# Replacements in a minibinder against a Flavobacterium T9SS sorting domain protein

The target is a T9SS type A sorting domain-containing protein from Flavobacterium, possibly a single domain of it: MWARNAIPRYRVRMNNINKEELITNPTSFSLYPNPAVTAVTLSYSLELEGATLEIYDLTGRNITKKALSSADKEVTLSIDSYPAGMYMLVVKQADAMLWQHKLIIK

The starting design is a helical minibinder of 73 residues: SDAERKRILRLWFGLKRESIRELRRAERTGEGDPEVMRIERSSLRRAVRSFAAQMRRLGVYDPRYRELEDFLQ

Here is the predicted structure of the unmutated complex.
Amino acid sequence: MWARNAIPRYRVRMNNINKEELITNPTSFSLYPNPAVTAVTLSYSLELEGATLEIYDLTGRNITKKALSSADKEVTLSIDSYPAGMYMLVVKQADAMLWQHKLIIK
Amino acid sequence: SDAERKRILRLWFGLKRESIRELRRAERTGEGDPEVMRIERSSLRRAVRSFAAQMRRLGVYDPRYRELEDFLQ
Repeated sequence: MWARNAIPRYRVRMNNINKEELITNPTSFSLYPNPAVTAVTLSYSLELEGATLEIYDLTGRNITKKALSSADKEVTLSIDSYPAGMYMLVVKQADAMLWQHKLIIK
Repeated sequence: SDAERKRILRLWFGLKRESIRELRRAERTGEGDPEVMRIERSSLRRAVRSFAAQMRRLGVYDPRYRELEDFLQ
């Protein structure tokens, strides 16, 4: 499922300083399960504070926003109150978009 | 602000267009879960209708935005 990427690999160009260290780690973020039914987990590694996890419906309405700590390795969100559908999950830090991924809720 | 709203709409236009292209590729190749693809199609059709209505309310005209309406056919 996740192997079908909608987004090219260009997004890993945000860090131009330690690129060789990042080359051996093709994903800094992982989202599962997808499709999701009652809960979804983001597994992540962050070096800095100030990142947020946000979920949007396709009209651009923010339906969830949660702070991410660089001390944690994952966060789990309850989604059982959300209608089935396609959503966009985004990780942001300040003005930078670190990651985005389609989320399917059944 | 109108400028910020228009920027957000342009971003979400691109995401919808790319999602539609991905869905159509999956349908042509037979890759993917049919139930997931049905959810994606239904969600995208609803979002395109909402997007078109919002463009009309804001008075934004751009022929590229009308391209999404072809997905509703």

The site lies largely on the target's strands. The binder's first two helices cover a mostly nonpolar surface that includes target Leu58, Met86, Met88 and Ile104, with target Lys102 and Lys106 offering positive charge alongside.

All structures and binding effects here come from a prediction model, not from laboratory tests. Each round makes replacements in the baseline, the best design so far, and is compared with it.

## Round 1: K16V

Q: Can I order K16V without worrying about losing predicted binding?

A: Yes, binding is predicted to improve. Lys16, in helix 1, hydrogen-bonds to the backbone of target Leu58, whereas valine only grazes target Met86. The binder repositions, bringing its Ile8 against target Tyr56 and its Glu4 into a salt bridge with target Lys92, though also near the like-charged target Glu54. The new seating may be worth more than the lost bond. K16V joins the baseline.

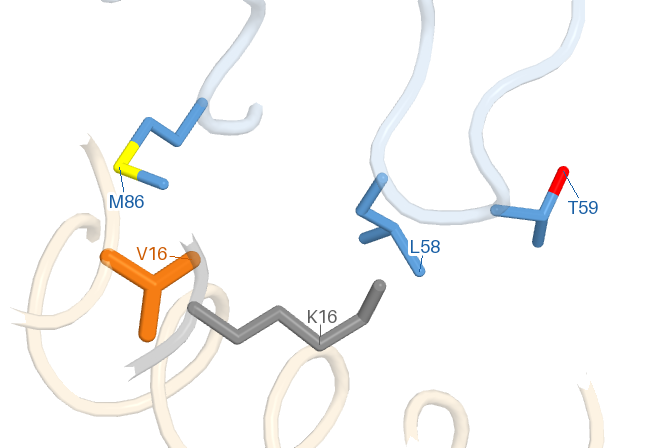
K16V near target Leu58, Thr59 and Met86, with the old side chain gray, the new one orange and target residues blue. The close-ups each come from a single predicted structure, whose polar contacts are dashed; the text follows the consensus of the predictions, so the two can differ.

## Round 2: M37A, V48L, R49E and Y65F

Q: Would M37A, V48L, R49E and Y65F together be a step backward?

A: No, they are a large predicted step forward. None of these positions, in helices 2 and 3, keeps up contact with the target before or after. Elsewhere, binder Ile8 reaches target Met88, and binder Trp12 moves its backbone hydrogen bond from target Leu58 to Asp57. The effect may be indirect, through how the helices sit together, and no single replacement can be credited. All four are carried forward.

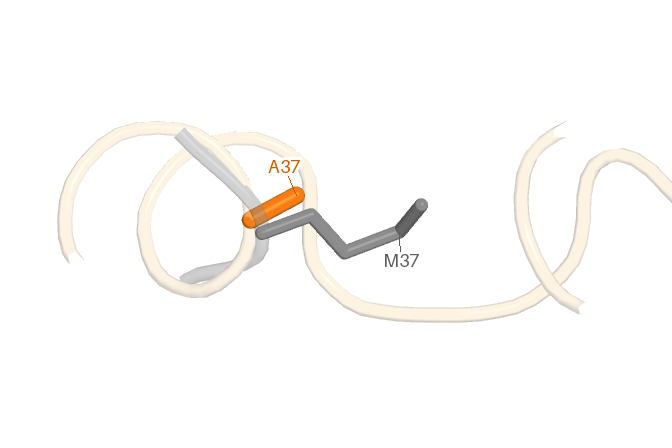
M37A, with no target residue close enough to draw.

## Round 3: R7F, L11M, A47F and S50A

Q: Quick sanity check on R7F, L11M, A47F and S50A: gain, loss, or wash?

A: A predicted loss, so the baseline stays. The new side chains at 7, 11 and 47 keep their target partners. Ala50, however, lacks the hydroxyl with which Ser50 bonds to the backbone of target Leu58, and binder Phe51 also loses Leu58. A disturbed fit around that leucine is plausible, but the replacements cannot be separated.

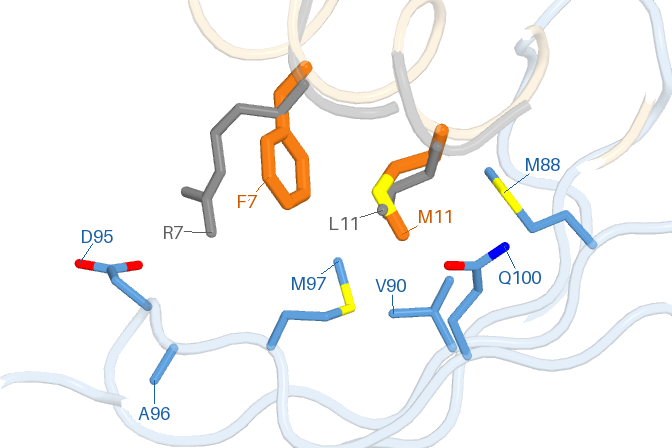
L11M and R7F near target Met88, Val90, Met97 and Gln100.

## Round 4: L11A, E18F, R21K and L44K

Q: How does the variant with L11A, E18F, R21K and L44K stack up against the baseline?

A: Far behind in predicted binding. Ala11 still meets target Met88 and Met97 but no longer reaches Gln100. Lys44 puts a charge against target Met86 and near the positive target Lys102. Positions 18 and 21 stay off the interface. Thinner packing and charge repulsion could both contribute.

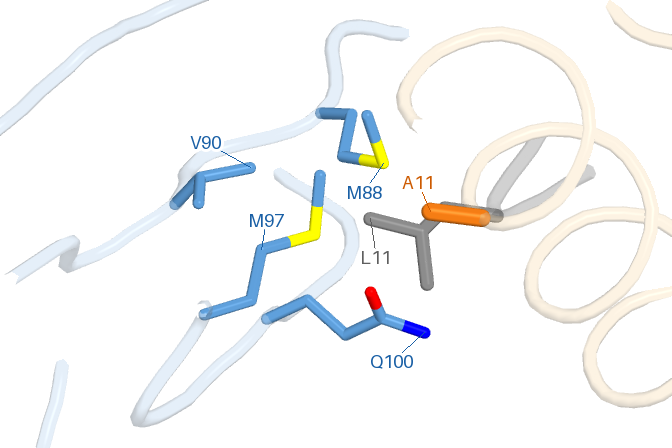
L11A near target Met88, Val90, Met97 and Gln100.

## Round 5: L44F

Q: Is L44F expected to enhance affinity, reduce it, or be neutral?

A: It is predicted to be neutral and is not kept. Phenylalanine lies against target Met86 just as leucine does, so this helix 2 position seems to have room for a larger nonpolar group without profiting from it.

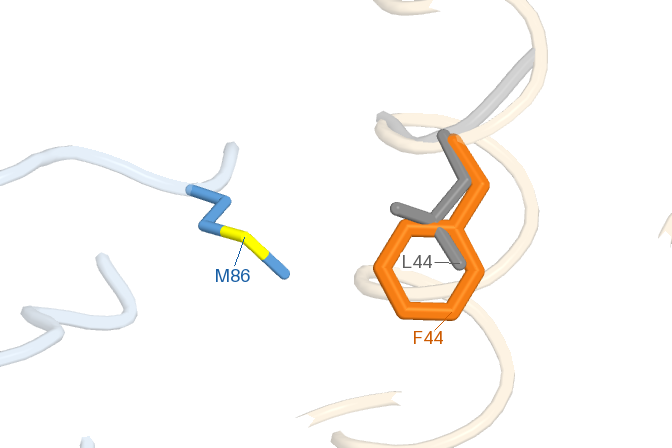
L44F beside target Met86.

## Round 6: S19H

Q: Can I order S19H without worrying about losing predicted binding?

A: No, predicted binding drops sharply. Ser19, in helix 1, only brushes target Met86 and Lys102, while histidine presses against target Met86 and Met88. The binder moves, separating its Glu4 from target Lys92 and its Ile8 from target Tyr56. The ring probably needs more room than the baseline's seating allows.

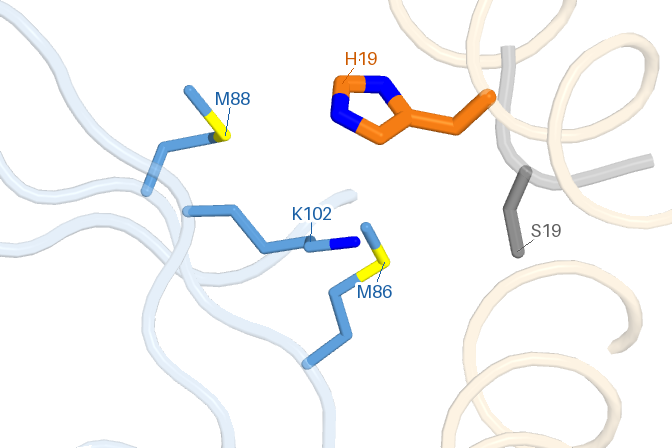
S19H near target Met86, Met88 and Lys102.

## Round 7: R46N

Q: Would R46N be a step backward for this binder?

A: Yes, modelled binding worsens greatly. Arg46, in helix 2, skims target Ala84 and Gly85, and the shorter asparagine falls away from them. Binder Ser50 also loses its bond to target Leu58. Such light contact hardly explains so large a drop, though asparagine's poorer fit to a helix may matter.

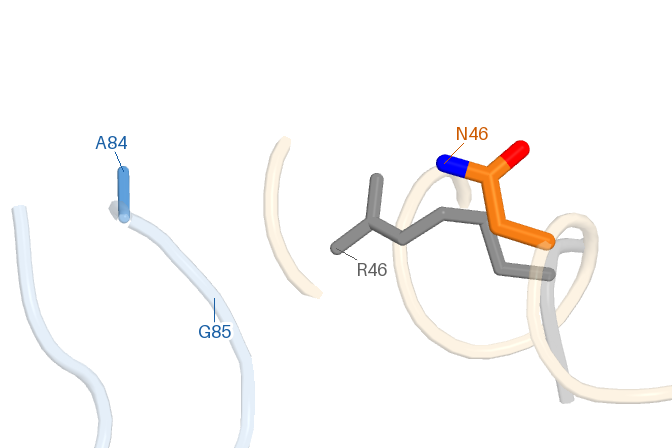
R46N near target Ala84 and Gly85.

## Round 8: I39P

Q: Quick sanity check on I39P: gain, loss, or wash?

A: A large predicted loss. Ile39 nestles against target Gly85, Ile104 and Lys106, and proline holds none of them. Binder Asp33 also loses its salt bridge to target Lys106. Proline lacks a backbone amide hydrogen, so it likely disrupts helix 2 as well as removing nonpolar contact.

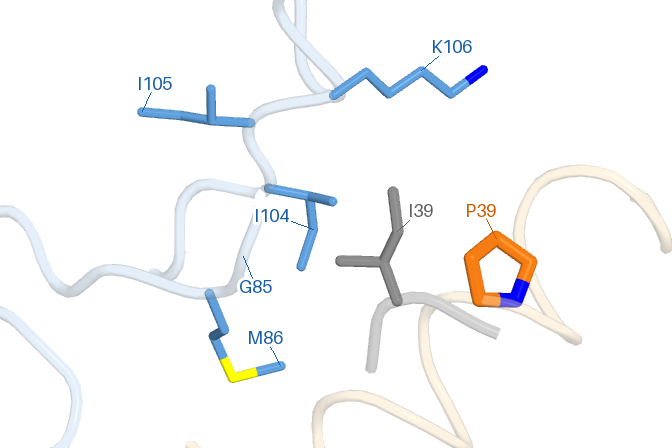
I39P near target Gly85, Ile104 and Lys106.

## Round 9: E4Q

Q: How does the E4Q variant stack up against the baseline?

A: Roughly level in predicted binding, so Glu4 stays. Near the start of helix 1, glutamate pairs with target Lys92 but sits close to the negative target Glu54. Neutral glutamine makes only glancing contacts. Removing an attraction and a repulsion together may cancel out.

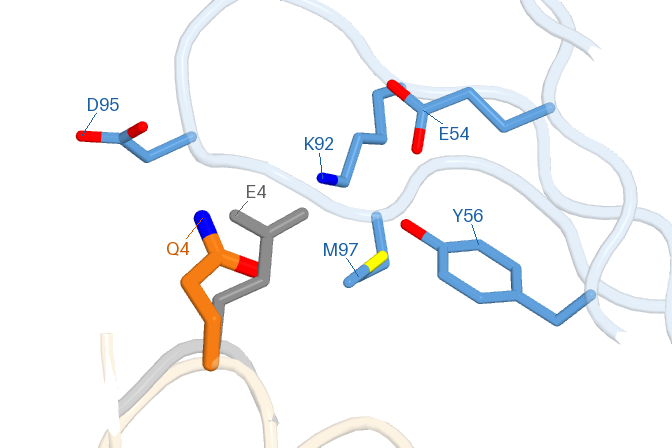
E4Q near target Glu54, Lys92, Asp95 and Met97.

## Round 10: E22Q

Q: Is E22Q expected to enhance affinity, reduce it, or be neutral?

A: Neutral in the prediction, leaving the baseline unchanged. The salt bridge from Glu22, in helix 1, to target Lys102 becomes a hydrogen bond. A polar partner seems sufficient here, perhaps because binder Glu40 also pairs with that lysine.

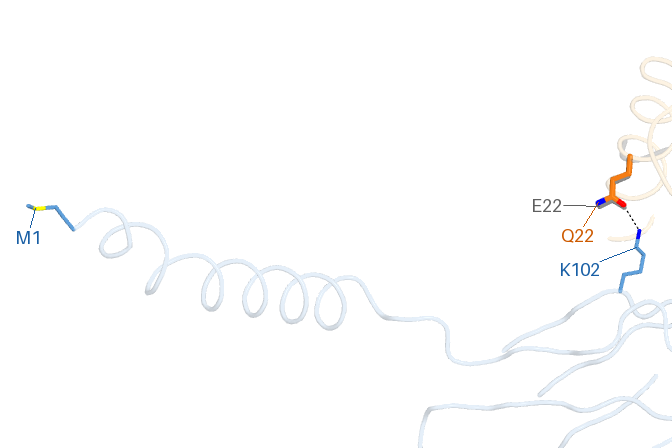
E22Q near target Lys102 and Met1.

## Round 11: I8M

Q: Can I order I8M without worrying about losing predicted binding?

A: Yes, predicted binding holds steady, though I8M is not adopted. Methionine keeps target Tyr56 and trades target Met88 for Val90 and Met97. The binder settles differently, with its Trp12 bonding to the backbone of target Leu58 instead of Asp57. One set of contacts apparently substitutes for another.

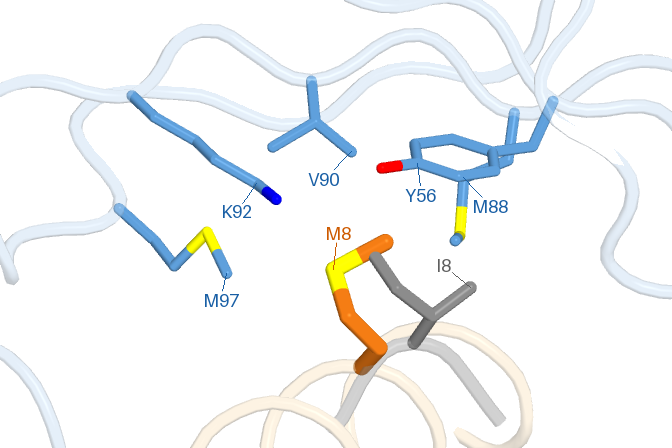
I8M near target Tyr56, Met88, Val90 and Met97.

## Round 12: E35Q

Q: Would E35Q be a step backward for this binder?

A: No, in the prediction it is more like standing still, and Glu35 remains. Glutamine still rests against target Lys106 but cannot form the salt bridge. That charge pair in helix 2 seems dispensable, possibly because binder Asp33 offers the same lysine another.

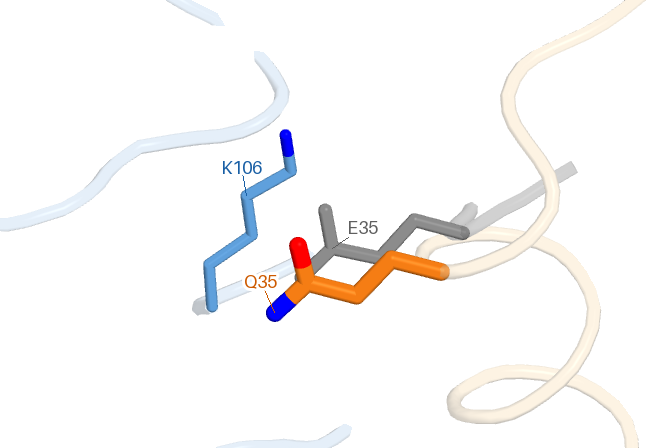
E35Q beside target Lys106.

## Round 13: E4Q, R7P, E40T and A47G

Q: Quick sanity check on E4Q, R7P, E40T and A47G: gain, loss, or wash?

A: A predicted loss. Thr40 gives up glutamate's salt bridge to target Lys102 and most of its contact with target Met86 and Ile104. Pro7 and Gly47 scarcely reach target Met97 and Leu58, respectively, and both tend to destabilize helices. Gln4 is out of contact, but E4Q alone is neutral, which points toward the other three without singling one out.

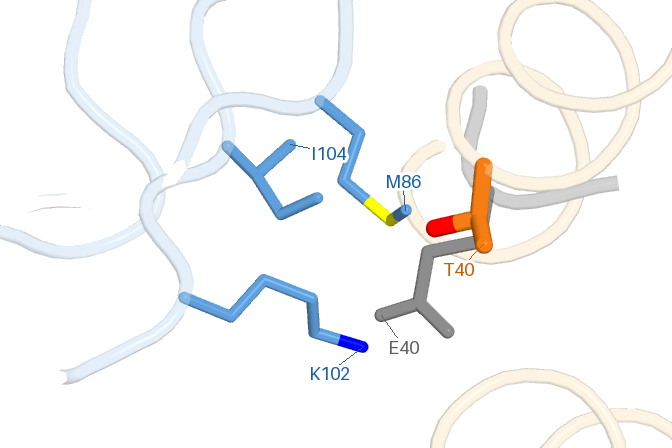
E40T near target Met86, Lys102 and Ile104.

## Round 14: R7K

Q: How does the R7K variant stack up against the baseline?

A: About level in modelled binding, so Arg7 is retained. Both side chains lie along target Met97, suggesting that the long hydrocarbon stem they share matters more than the type of charged tip.

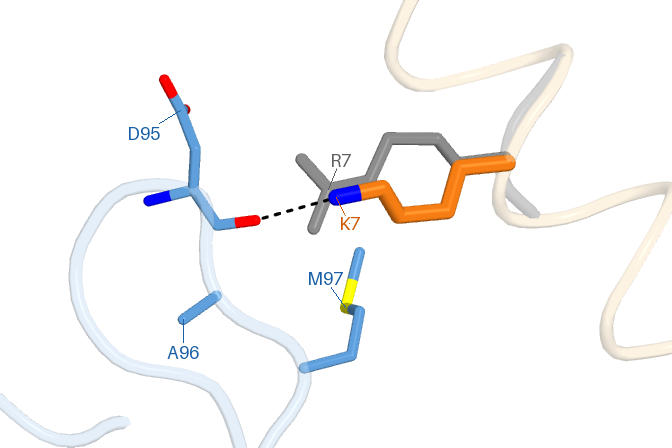
R7K near target Asp95, Ala96 and Met97.

## Round 15: F51L

Q: Is F51L expected to enhance affinity, reduce it, or be neutral?

A: It reduces predicted affinity. Phe51, in helix 2, reaches target Leu58, while the smaller leucine has no lasting hold on the target. Binder Ile8 and Ile39 also lose target Met88 and Ile104, respectively. The ring's reach may help seat the whole binder.

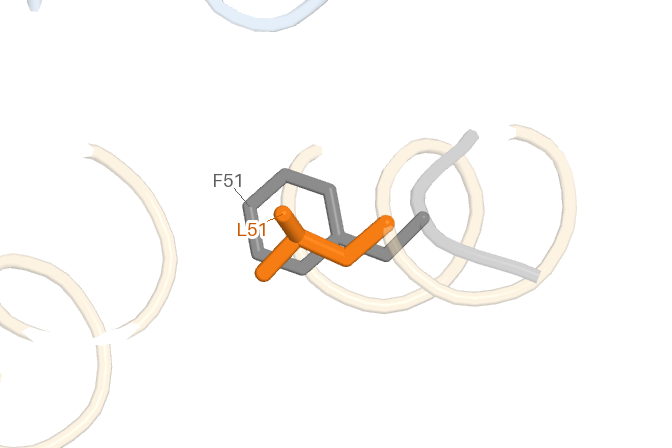
F51L, with the old binder laid onto the new pose and no target residue close enough to draw.

## Round 16: L15K

Q: Can I order L15K without worrying about losing predicted binding?

A: No, binding is expected to fall steeply. Leu15, in helix 1, contacts target Met88 and Lys102. Lysine keeps Met88 but exchanges Lys102 for target Gln100, and binder Ser50 and Gln54 lose their bonds to the backbone of target Leu58. Positive charge probably suits neither the nonpolar methionine nor the neighboring target lysine.

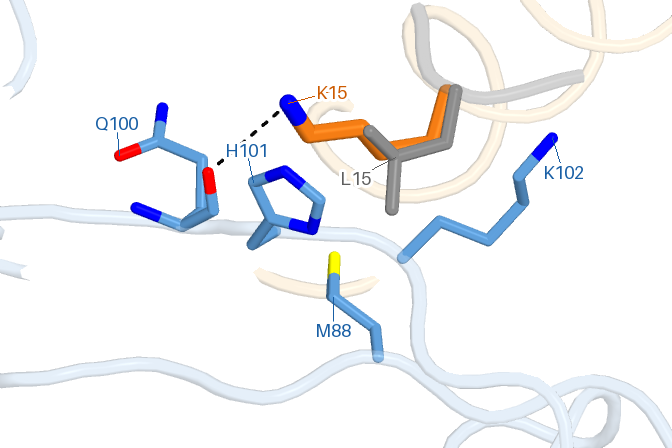
L15K near target Met88, Gln100, His101 and Lys102.

## Round 17: L15S, E22I, A47V and S50A

Q: Would L15S, E22I, A47V and S50A together be a step backward?

A: Yes, a large one in the prediction. Small, polar Ser15 hardly reaches target Met88, and Ile22 cannot form the salt bridge to target Lys102. Val47 still meets target Leu58, but Ala50 loses the hydrogen bond there. Any of these could contribute, and their shares are unknown.

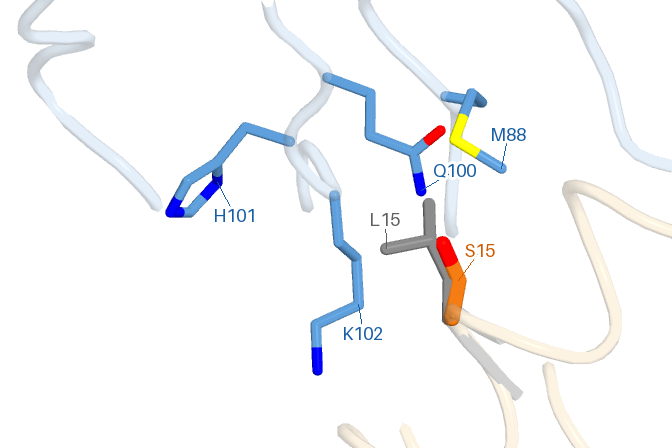
L15S near target Met88, Gln100, His101 and Lys102.

## Round 18: L15M

Q: Quick sanity check on L15M: gain, loss, or wash?

A: A predicted wash, so Leu15 stays. Methionine preserves the contacts with target Met88 and Lys102 and adds target His101. Taken with the lysine and serine variants, this suggests that position 15 needs a sizable nonpolar side chain.

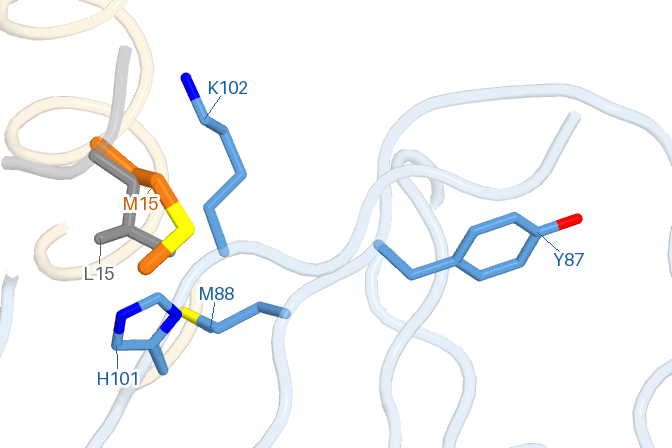
L15M near target Tyr87, Met88, His101 and Lys102.

## The final design

The best design carries K16V, M37A, V48L, R49E and Y65F. It is predicted to bind far better than the start, with a confidently modelled interface.

Its sequence is: SDAERKRILRLWFGLVRESIRELRRAERTGEGDPEVARIERSSLRRALESFAAQMRRLGVYDPRFRELEDFLQ

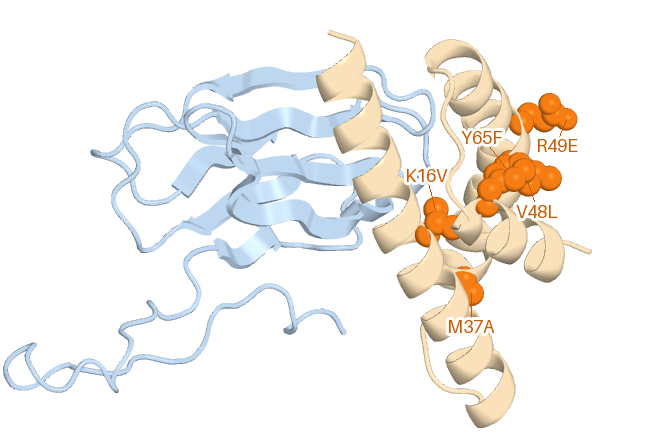
The final complex, with the target pale blue, the binder pale orange and side chains that differ from the start as orange spheres.

## What this target wants from a binder

The predictions favor nonpolar coverage of the target's strands. In helix 1, binder Ile8, Leu11, Trp12 and Leu15 surround target Met88, although Trp12 itself is never varied. In helix 2, binder Ile39 covers target Gly85 and Ile104, Leu44 meets target Met86, and Ala47 and Phe51 meet target Leu58. Methionine serves equally at 8 or 15, as does phenylalanine at 44, while 51 favors phenylalanine over leucine.

Binder Trp12, Ser43, Ser50 and Gln54 hydrogen-bond to the target's backbone, and every variant that loses the Ser50 bond fares worse, though other changes always accompany that loss. Binder Glu4, Glu22 and Glu35 can each become glutamine at little predicted cost. Glu40, which both covers target Ile104 and pairs with target Lys102, is never replaced alone.

The predictions also favor valine over lysine at binder position 16, a small residue at 19, and keeping Arg46 and the round 2 replacements despite their slight or absent contact. They argue against lysine at 15, proline at 39 and, less certainly, positive charge at 44 or smaller side chains at 11 and 15.